A tryptophan on one of the target's helices is the landmark of this site, its broad indole ring lying among both hydrophobic and charged neighbors. The target is an ECF-subfamily RNA polymerase sigma-70 factor from Myroides, possibly just one domain of it, and the binder is a 92-residue helical miniprotein. All structures and binding effects described here come from computation, and none has been measured at the bench.

Target sequence: MKEDEFKNIFIPYHPKLYRIAFRFVQDSDVASDMVQEVYIKLWSQRNKLGSIKNPEAYSVTCLRNLCLDHLKKTKKEISFEQLSDKKAIEEVQDWSDETKVIQKILETLPEQQRTAFWLKHWEEYSNEEIEEQLGMSAINLRVSLSRARKTIKEQFLKWRKG

Starting binder: MSEDDKLVMEFLDGVEKRMNKVMKLLEKAVDNGNKKLAEALRKKLNQMFDKLVTLHAVFGGEGNKELEEKLERLKEMYKEFMEYIEKKEEEQ

Backbone model:
């Protein structure tokens, strides 16, 4: 299977795969990583996949298995390998309060507003694609995105002033 | 520039400083073959980038060229560094 053929078959499933991954892992970064791992796996098997009857269902199954494996691994205790590794991680973690504030603000949004904002600005979907994915009218999407921006802006500035 | 714009610029200056620190640490982790630390640092950079995208969506395009340019420059700095580090890891 050539690269163009692979993209035409599997890339359209990206929004569904992301939503499913996010439901499992509850973390946008991890969900994106899981979807990327699905595409790597699908690409490695591409010569077998040309005859598959339901590529969407196969992709979802692959994603679920990867997410479940990830959840099993993250339950294991993680130890630092060396003192220098622990020190480097500690330096990075000291600044993370600012990042946590923005993440907490995003988590305060109603689910539909947060999902619309994510699809618009991270996945760069057109408004029409988001409307279809979320079952929203054009007006409801525009209001949701405006409300999300307003809430994020107000809460971020309040935190910076306070 | 408004008072609100100054607050956002101060925050972005801090983000830039911390991004540079994490980038330096990640490059060192890759050079040393420390895959576990490199993965943790990569995730931190991704988290910082996601917050830049959020702030750009909220504060960008409001007529403050300095703020827009800063946000664009930081996002580009991330993309260029991640491309560089990915090539470096492939050579390992």
């Amino acid at each position: 299977m050539k690269e163009d053929e692979f993209k035409n078959i599997f890339i359209p499933y990206h929004p569904k795969l992301y939503r499913i991954a996010f439901r499992f892992v509850q973390d946008s970064d991890v969900a994106s990583d899981m979807v990327q791992e699905v595409y790597i796996k699908l690409w490695s098997q591409r010569n077998k996949l040309g005859s598959i009857k339901n590529p969407e269902a196969y992709s979802v199954t692959c994603l679920r298995n990867l997410c479940l494996d990830h959840l099993k691994k993250t339950k294991k205790e993680i130890s630092f390998e060396q003192l220098s590794d622990k020190k480097a991680i500690e330096e990075v973690q000291d600044w993370s309060d600012e990042t946590k504030v923005i993440q907490k603000i995003l988590e305060t949004l109603p689910e539909q507003q947060r999902t619309a904002f994510w699809l618009k600005h991270w996945e760069e979907y057109s408004n029409e694609e988001i409307e279809e994915q979320l079952g929203m009218s054009a007006i409801n999407l525009r209001v949701s995105l405006s409300r999300a921006r307003k809430t994020i802006k107000e809460q971020f500035l309040k935190w910076r002033k306070g | 520039m408004s008072e609100d714009d100054k607050l956002v610029m101060e925050f972005l200056d801090g983000v830039e400083k911390r991004m540079n620190k994490v980038m330096k640490l990640l490059e060192k982790a890759v050079d040393n073959g420390n895959k576990k630390l490199a993965e943790a640092l990569r995730k931190k950079l991704n988290q910082m980038f996601d917050k830049l995208v959020t702030l750009h969506a909220v504060f960008g395009g409001e007529g403050n060229k300095e703020l827009e340019e800063k946000l664009e420059r930081l996002k580009e700095m991330y993309k260029e560094f991640m491309e560089y580090i990915e090539k470096k890891e492939e050579e390992q």

At the start, the binder's first two helices lie against that tryptophan, target W95, and reach across to target I102, W122 and F156. Each round mutates the template, meaning the best design so far, and is compared with it. Mutations are always in the binder.

## Round 1

Q: What does K36→M, in helix 2, do to predicted binding?

A: Predicted binding is essentially unchanged. Neither lysine nor methionine keeps a steady contact with the target, so removing the charge probably matters little here. The starting design remains the template.

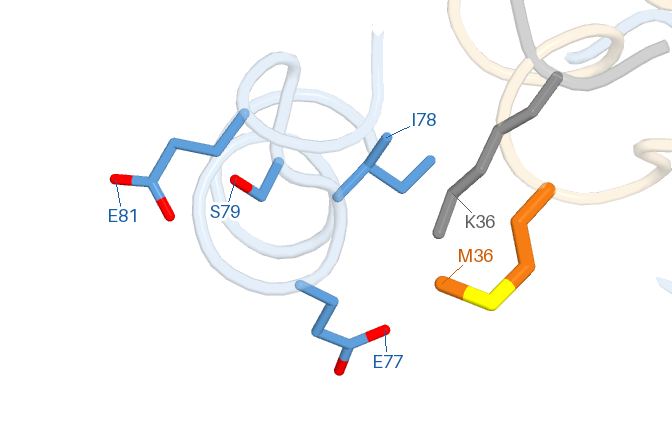
K36→M near target E77, I78, S79 and E81, with the old side chain gray, the new one orange and target residues blue, as in all the close-ups. The close-ups each come from a single predicted structure, whose polar contacts are dashed; only those that persist from model to model count as bonds in the text.

## Round 2

Q: How does L7→W, in helix 1, fare?

A: The variant is predicted to bind more weakly, and the template stays. Leucine rests against target R160 and K161. Tryptophan trades K161 for F156 and W159, while binder F11 loses target I102 and R160. The large ring may be competing with F11 for the same surface.

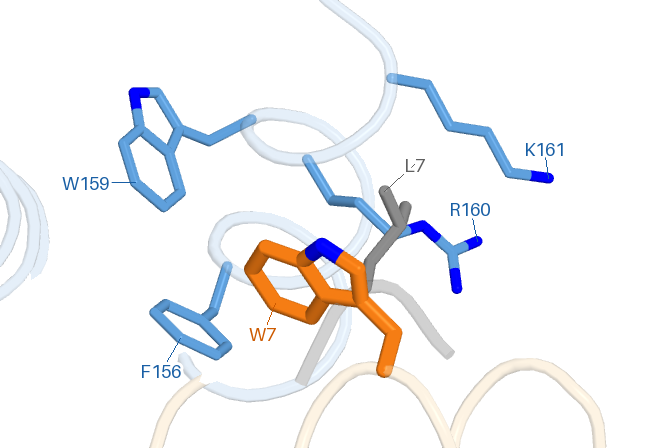
L7→W with target F156, W159, R160 and K161.

## Round 3

Q: What follows from K51→V, in helix 2?

A: Predicted affinity increases, and V51 enters the template. Valine gives up lysine's contact and hydrogen bond with target Q103 but still packs against T99 and I102, and binder Q47 now touches T99. A compact hydrophobic group plausibly suits this spot better than a long chain carrying a charge.

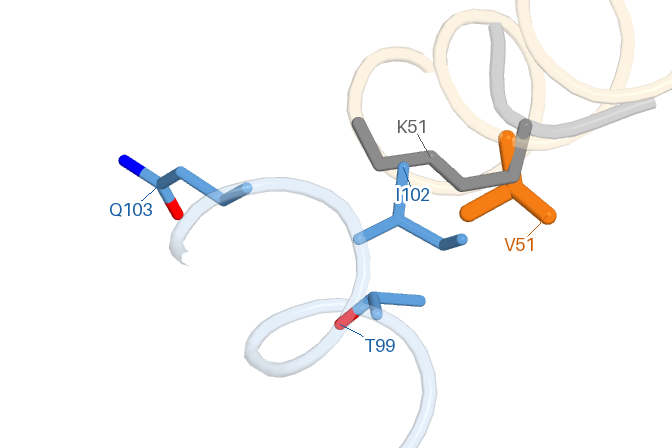
K51→V with target T99, I102 and Q103.

## Round 4

Q: What is the effect of A40→F/F49→L/V53→I/K75→L?

A: Predicted binding is improved, and all four mutations are carried forward. In helix 2, alanine 40 touches target F80, whereas phenylalanine reaches I89, V92 and Q93. Position 49 still only grazes target R23, position 53 keeps target H121 and W122, and position 75, in helix 3, has no steady contact. The added hydrophobic packing at 40 is a likely contributor, though it is not tested alone.

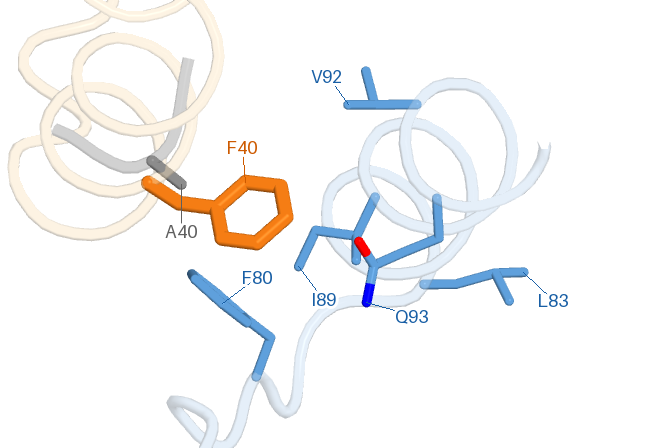
A40→F with target F80, L83, I89, V92 and Q93.

## Round 5

Q: How does V8→A/E39→L/L49→T/D50→S compare with the template?

A: This set is computed to be unfavorable and is dropped. L39 removes a negative charge near target D27, which might be expected to help. However, S50 lacks aspartate's hydrogen bond to target W122, and the smaller A8 and T49 lose light contacts with target L157 and R23, respectively. These losses may outweigh the relief of repulsion.

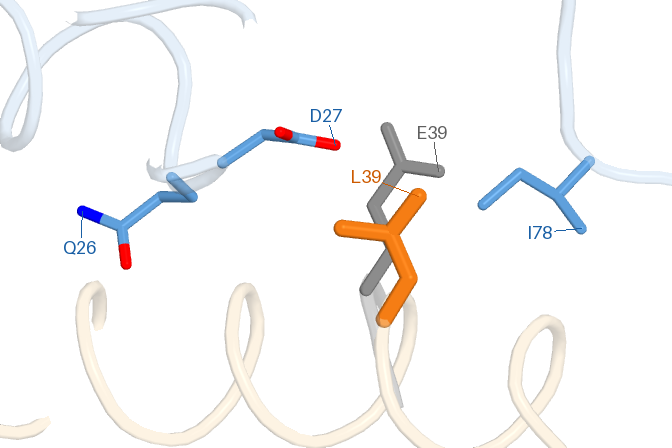
E39→L with target Q26, D27 and I78.

## Round 6

Q: Where does V8→E/F11→Y/F59→Y/M82→I leave the design?

A: Predicted affinity decreases, so the template is retained. E8 gains a salt bridge to target R160, and Y11 hydrogen-bonds to target E98 but loses W159. Y59 keeps target K153 while losing F156 and L157, and binder D4 and L7 both lose target K161. Position 82 stays out of contact. The new polar bonds apparently fail to repay the lost packing.

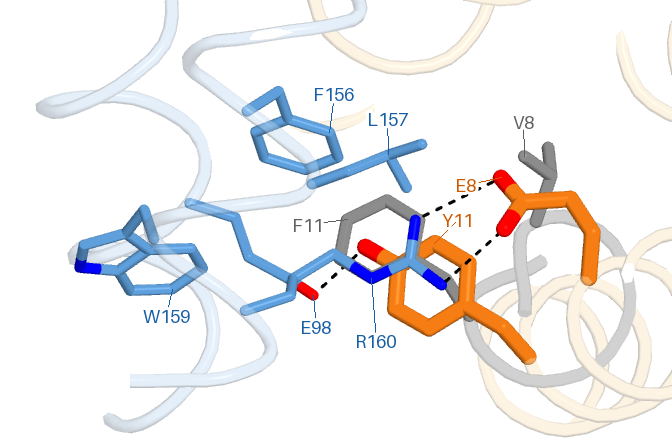
F11→Y and V8→E with target E98, F156, L157, W159 and R160.

## Round 7

Q: What happens with L7→V/K36→R/F40→V/V58→L?

A: The combination is expected to reduce affinity and is not kept. V40 touches target F80 in place of I89, V92 and Q93, much as the original alanine did. V7 adds target R160, and R36 loses the contact with F80 that lysine makes in this template. L58 meets the same target residues as valine, but binder T54 loses target I152. Shrinking position 40 is a plausible cause.

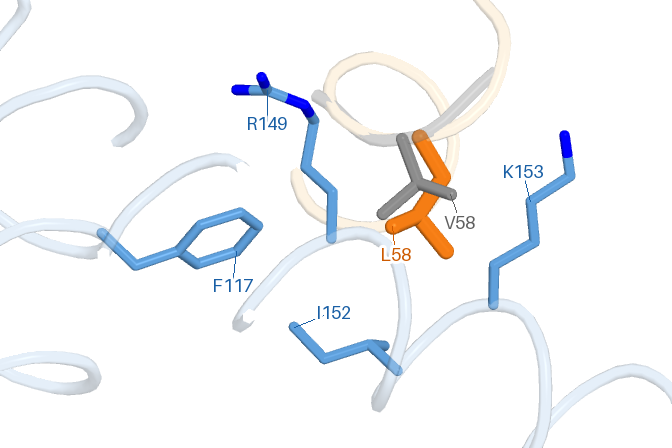
V58→L with target F117, R149, I152 and K153.

## Round 8

Q: How does the design respond to F40→D/R42→F/I53→L/F59→N?

A: Predicted binding is greatly reduced, and the template stands. D40 touches only target L83, and N59 merely brushes target K153, abandoning F156 and L157. F42 loses target Q26, and L53 loses target H121. Replacing aromatic rings with small polar groups at two separate hydrophobic patches probably accounts for much of the decline.

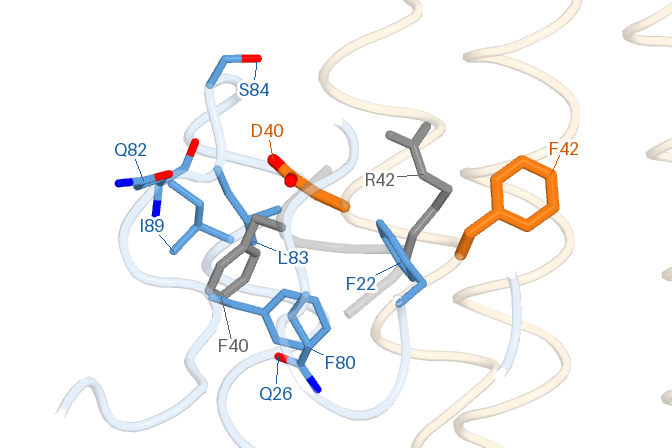
F40→D and R42→F with target F22, Q26, F80, Q82, L83, S84 and I89.

## Round 9

Q: What comes of R42→K/L55→Y/A57→L/E62→D?

A: The variant is predicted to bind far more weakly and is discarded. It cannot be placed reliably on the target, so its contacts are unknown. In the template, L55 meets target F156, A57 meets F117 and H121, R42 meets Q26, and the loop residue E62 pairs with K153. Crowding by the larger residues at 55 and 57 is possible, but remains a guess.

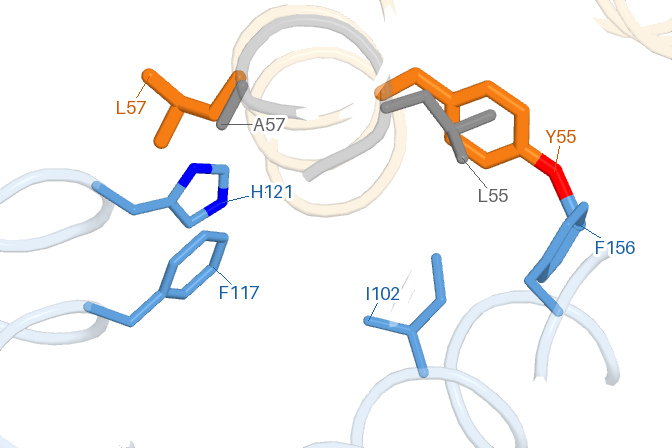
A57→L and L55→Y with target I102, F117, H121 and F156.

## Round 10

Q: What is predicted for R18→H/V22→M/L25→E/F59→K?

A: Predicted affinity decreases sharply, and nothing is carried forward. E25 puts a negative charge near target D85, while K59 puts a positive one near target K153 and loses F156 and L157. H18 lacks arginine's salt bridge to target E98, and M22 loses target W95. Like-charge repulsion on top of lost packing is a reasonable explanation.

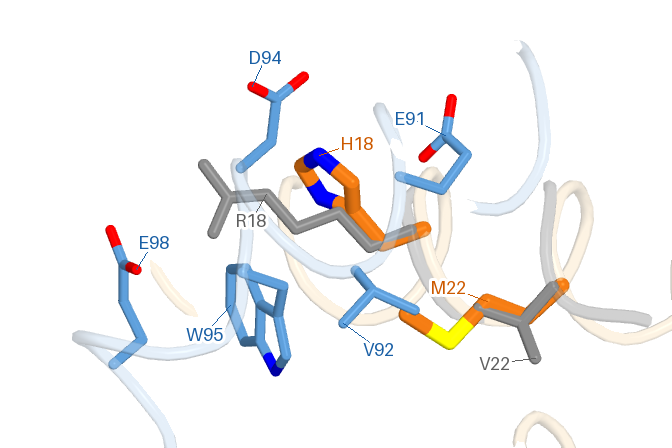
R18→H and V22→M with target E91, V92, D94, W95 and E98.

## Round 11

Q: What does K44→F, in helix 2, do by itself?

A: Predicted binding is reduced, leaving the template as it is. Lysine touches target V92, and phenylalanine adds W95 and S96. Meanwhile binder V22 loses target V92 and binder L37 loses target A88. In this setting, the ring may gain its contacts at its neighbors' expense.

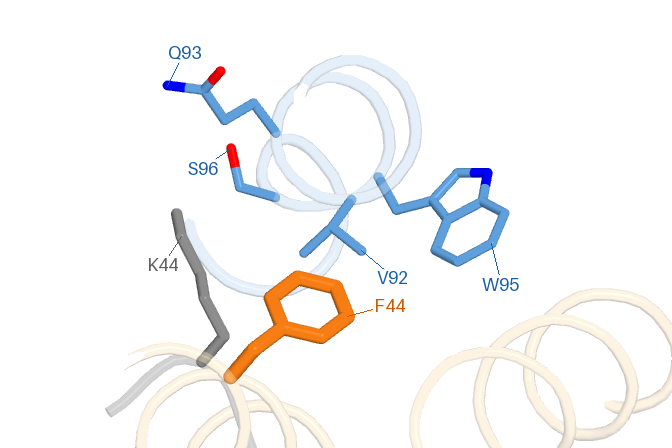
K44→F with target V92, Q93, W95 and S96.

## Round 12

Q: How does V51→Y turn out?

A: Tyrosine is computed to be unfavorable, so valine stays. The ring keeps target T99 and I102, adds E98 and hydrogen-bonds to the T99 backbone, but binder N46 loses its hydrogen bond to the backbone of target R23. Since valine outperforms both lysine and tyrosine, a small nonpolar side chain seems to seat helix 2 best.

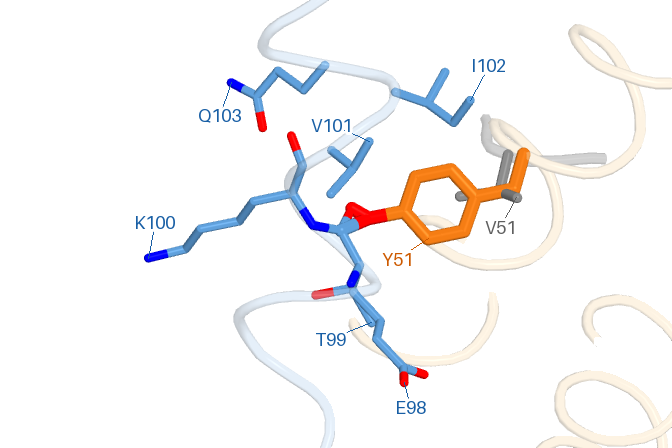
V51→Y with target E98, T99, K100, V101, I102 and Q103.

## Round 13

Q: What results from L7→S/R18→E/R42→V/E62→N?

A: This design is predicted to bind more weakly and is set aside. S7 hydrogen-bonds to target R160. E18 keeps target W95 but cannot pair with E98, N62 loses the salt bridge to target K153, and V42 loses target Q26. The combined loss of polar contacts may be responsible, though no one mutation can be blamed.

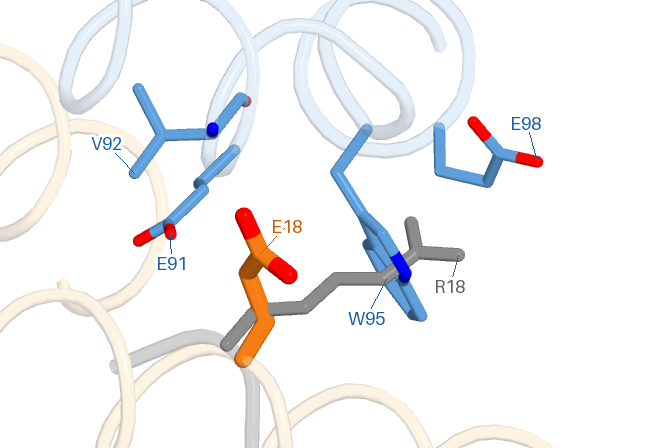
R18→E with target E91, V92, W95 and E98.

## Round 14

Q: How does F11→D/F40→W/Q47→Y/T54→W perform?

A: It is expected to reduce affinity severely, and the template holds. D11 forms a salt bridge with target R160 but surrenders E98, F156 and W159. The new rings touch plenty: W40 adds target I78 and L83, Y47 bonds to the backbone of target E98 and T99, and W54 reaches target L106, F117, W118 and W122. Yet binder D50 loses its hydrogen bond to target W122. Removing F11 and crowding helix 2 could both contribute.

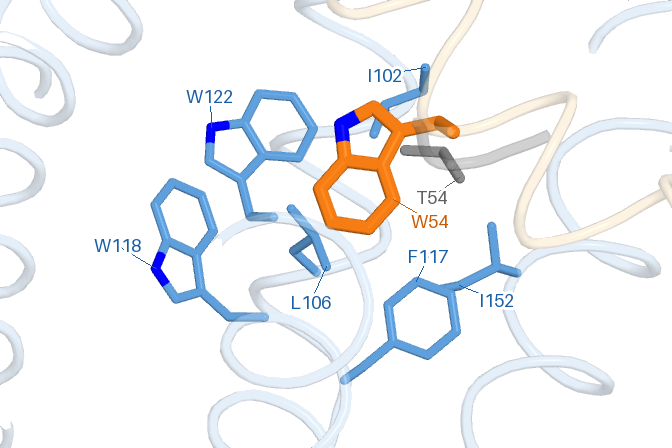
T54→W with target I102, L106, F117, W118, W122 and I152.

## Round 15

Q: What do the mutations D4→T/R18→K/L25→G/R42→H bring?

A: Predicted binding is reduced, and none is adopted. K18 preserves arginine's contacts with target W95 and E98. T4 loses the salt bridge to target K161, H42 only skims target Q26, and G25 loses target A88. Glycine may also loosen helix 1, since it favors helices much less than leucine does.

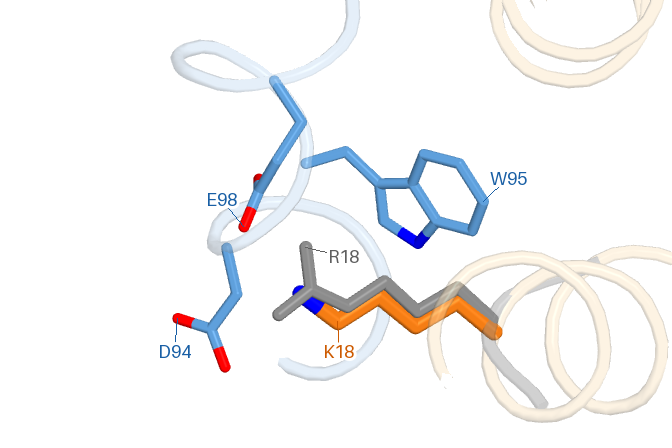
R18→K with target D94, W95 and E98.

## Round 16

Q: What is the outcome of L7→D/R18→V/K44→F/T54→G?

A: The set is expected to enhance affinity and becomes the template. D7 forms a salt bridge with target R160. V18 gives up target E98 but stays on W95, and F44 packs against target V92, W95 and T99. G54 makes only faint contact, while binder A57 gains a backbone hydrogen bond to target R149 and binder K28 pairs with target D85.

K44→F alone lowers predicted affinity, so its partners evidently matter. Smaller residues at 18 and 54 may make room for the ring and let helix 2 settle closer, but these effects are not separated.

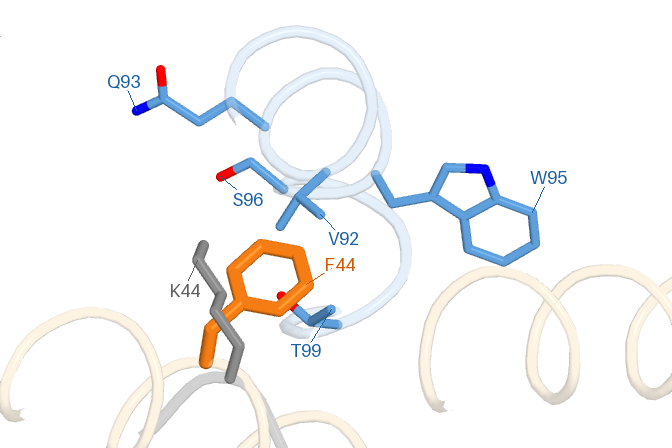
K44→F with target V92, Q93, W95, S96 and T99.

## Round 17

Q: What does L25→M/R42→S/V58→E/E62→W do?

A: Predicted affinity falls steeply, and the template is unchanged. The binder shifts on the target. E58 takes over the salt bridges to target R149 and K153 but loses valine's packing on I152, and W62 has no steady contact. M25 trades target D85 and I89 for V92, while S42 hydrogen-bonds to target Q26 and the R23 backbone. Moving the acid to 58 may sacrifice a useful hydrophobic contact.

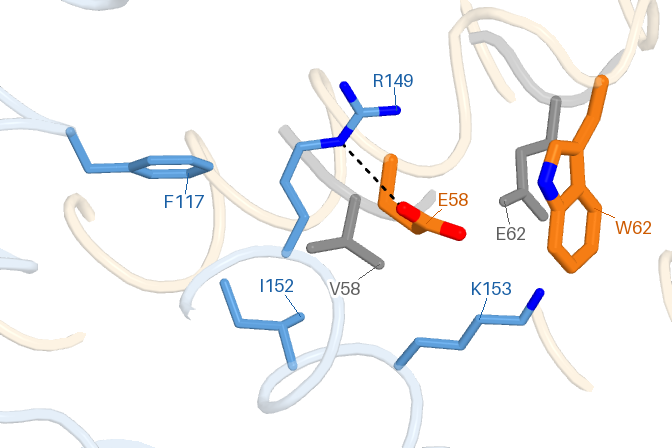
V58→E and E62→W with target F117, R149, I152 and K153.

## Round 18

Q: How does D7→K/L25→N/Q47→T/I53→W fare?

A: Predicted binding is much reduced, and the mutations are dropped. K7 loses the salt bridge to target R160 and brings a positive charge to a basic patch. N25 loses target D85 and I89, T47 loses the hydrogen bond to target T99, and W53 exchanges target H121 for R23. The charge reversal and the lost packing are both plausible causes.

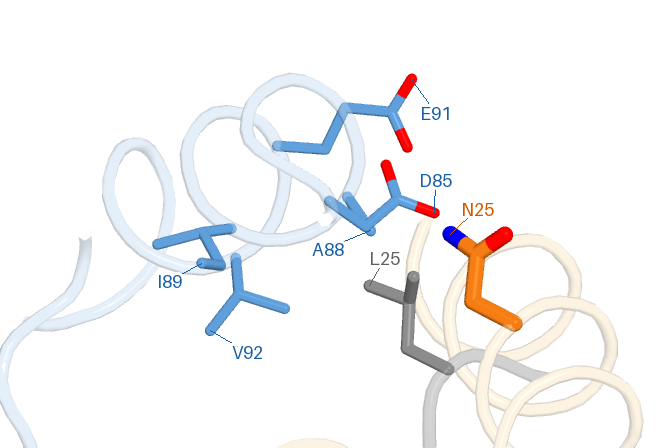
L25→N with target D85, A88, I89, E91 and V92.

## The overall best design

The best design comes from round 16 and carries L7→D/R18→V/A40→F/K44→F/F49→L/K51→V/V53→I/T54→G/K75→L. It is predicted to bind far more tightly than the starting binder, with a confidently modelled interface.

Final binder: MSEDDKDVMEFLDGVEKVMNKVMKLLEKAVDNGNKKLAEFLRKFLNQMLDVLIGLHAVFGGEGNKELEEKLERLLEMYKEFMEYIEKKEEEQ

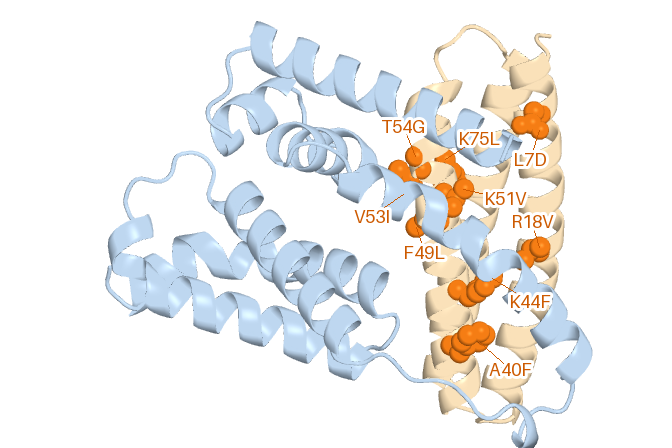
The final complex, with the target pale blue, the binder pale orange and side chains that differ from the start shown as orange spheres.

## What this target wants

The predictions favor hydrophobic cover along the target helix bearing W95. Binder F11, V15, V18 and F44 surround that tryptophan, although F44 appears in a better design only alongside other mutations. Binder V22, L25, L37 and F40 cover the neighboring surface around target I78, A88, I89 and V92. Phenylalanines at 11 and 59, with L55 and V58, cover the patch around target I152, F156, L157 and W159.

Along the middle of helix 2, the predictions favor modest size: valine at 51 against target T99 and I102, glycine at 54, and isoleucine at 53 and alanine at 57 beside target H121. Polar residues complete the interface, with binder D7 facing target R160, E62 facing R149 and K153, K28 facing D85, and D50 hydrogen-bonding to W122.

The predictions disfavor bulky rings at 7 and 51, designs that make 11, 25, 40, 58 or 59 more polar, and like charges facing target D85, K153 or R160. Most of these preferences are inferred from grouped mutations, with the firmest single-position evidence at 51. Extra contacts are no guarantee of better predicted binding, especially when neighboring residues lose theirs.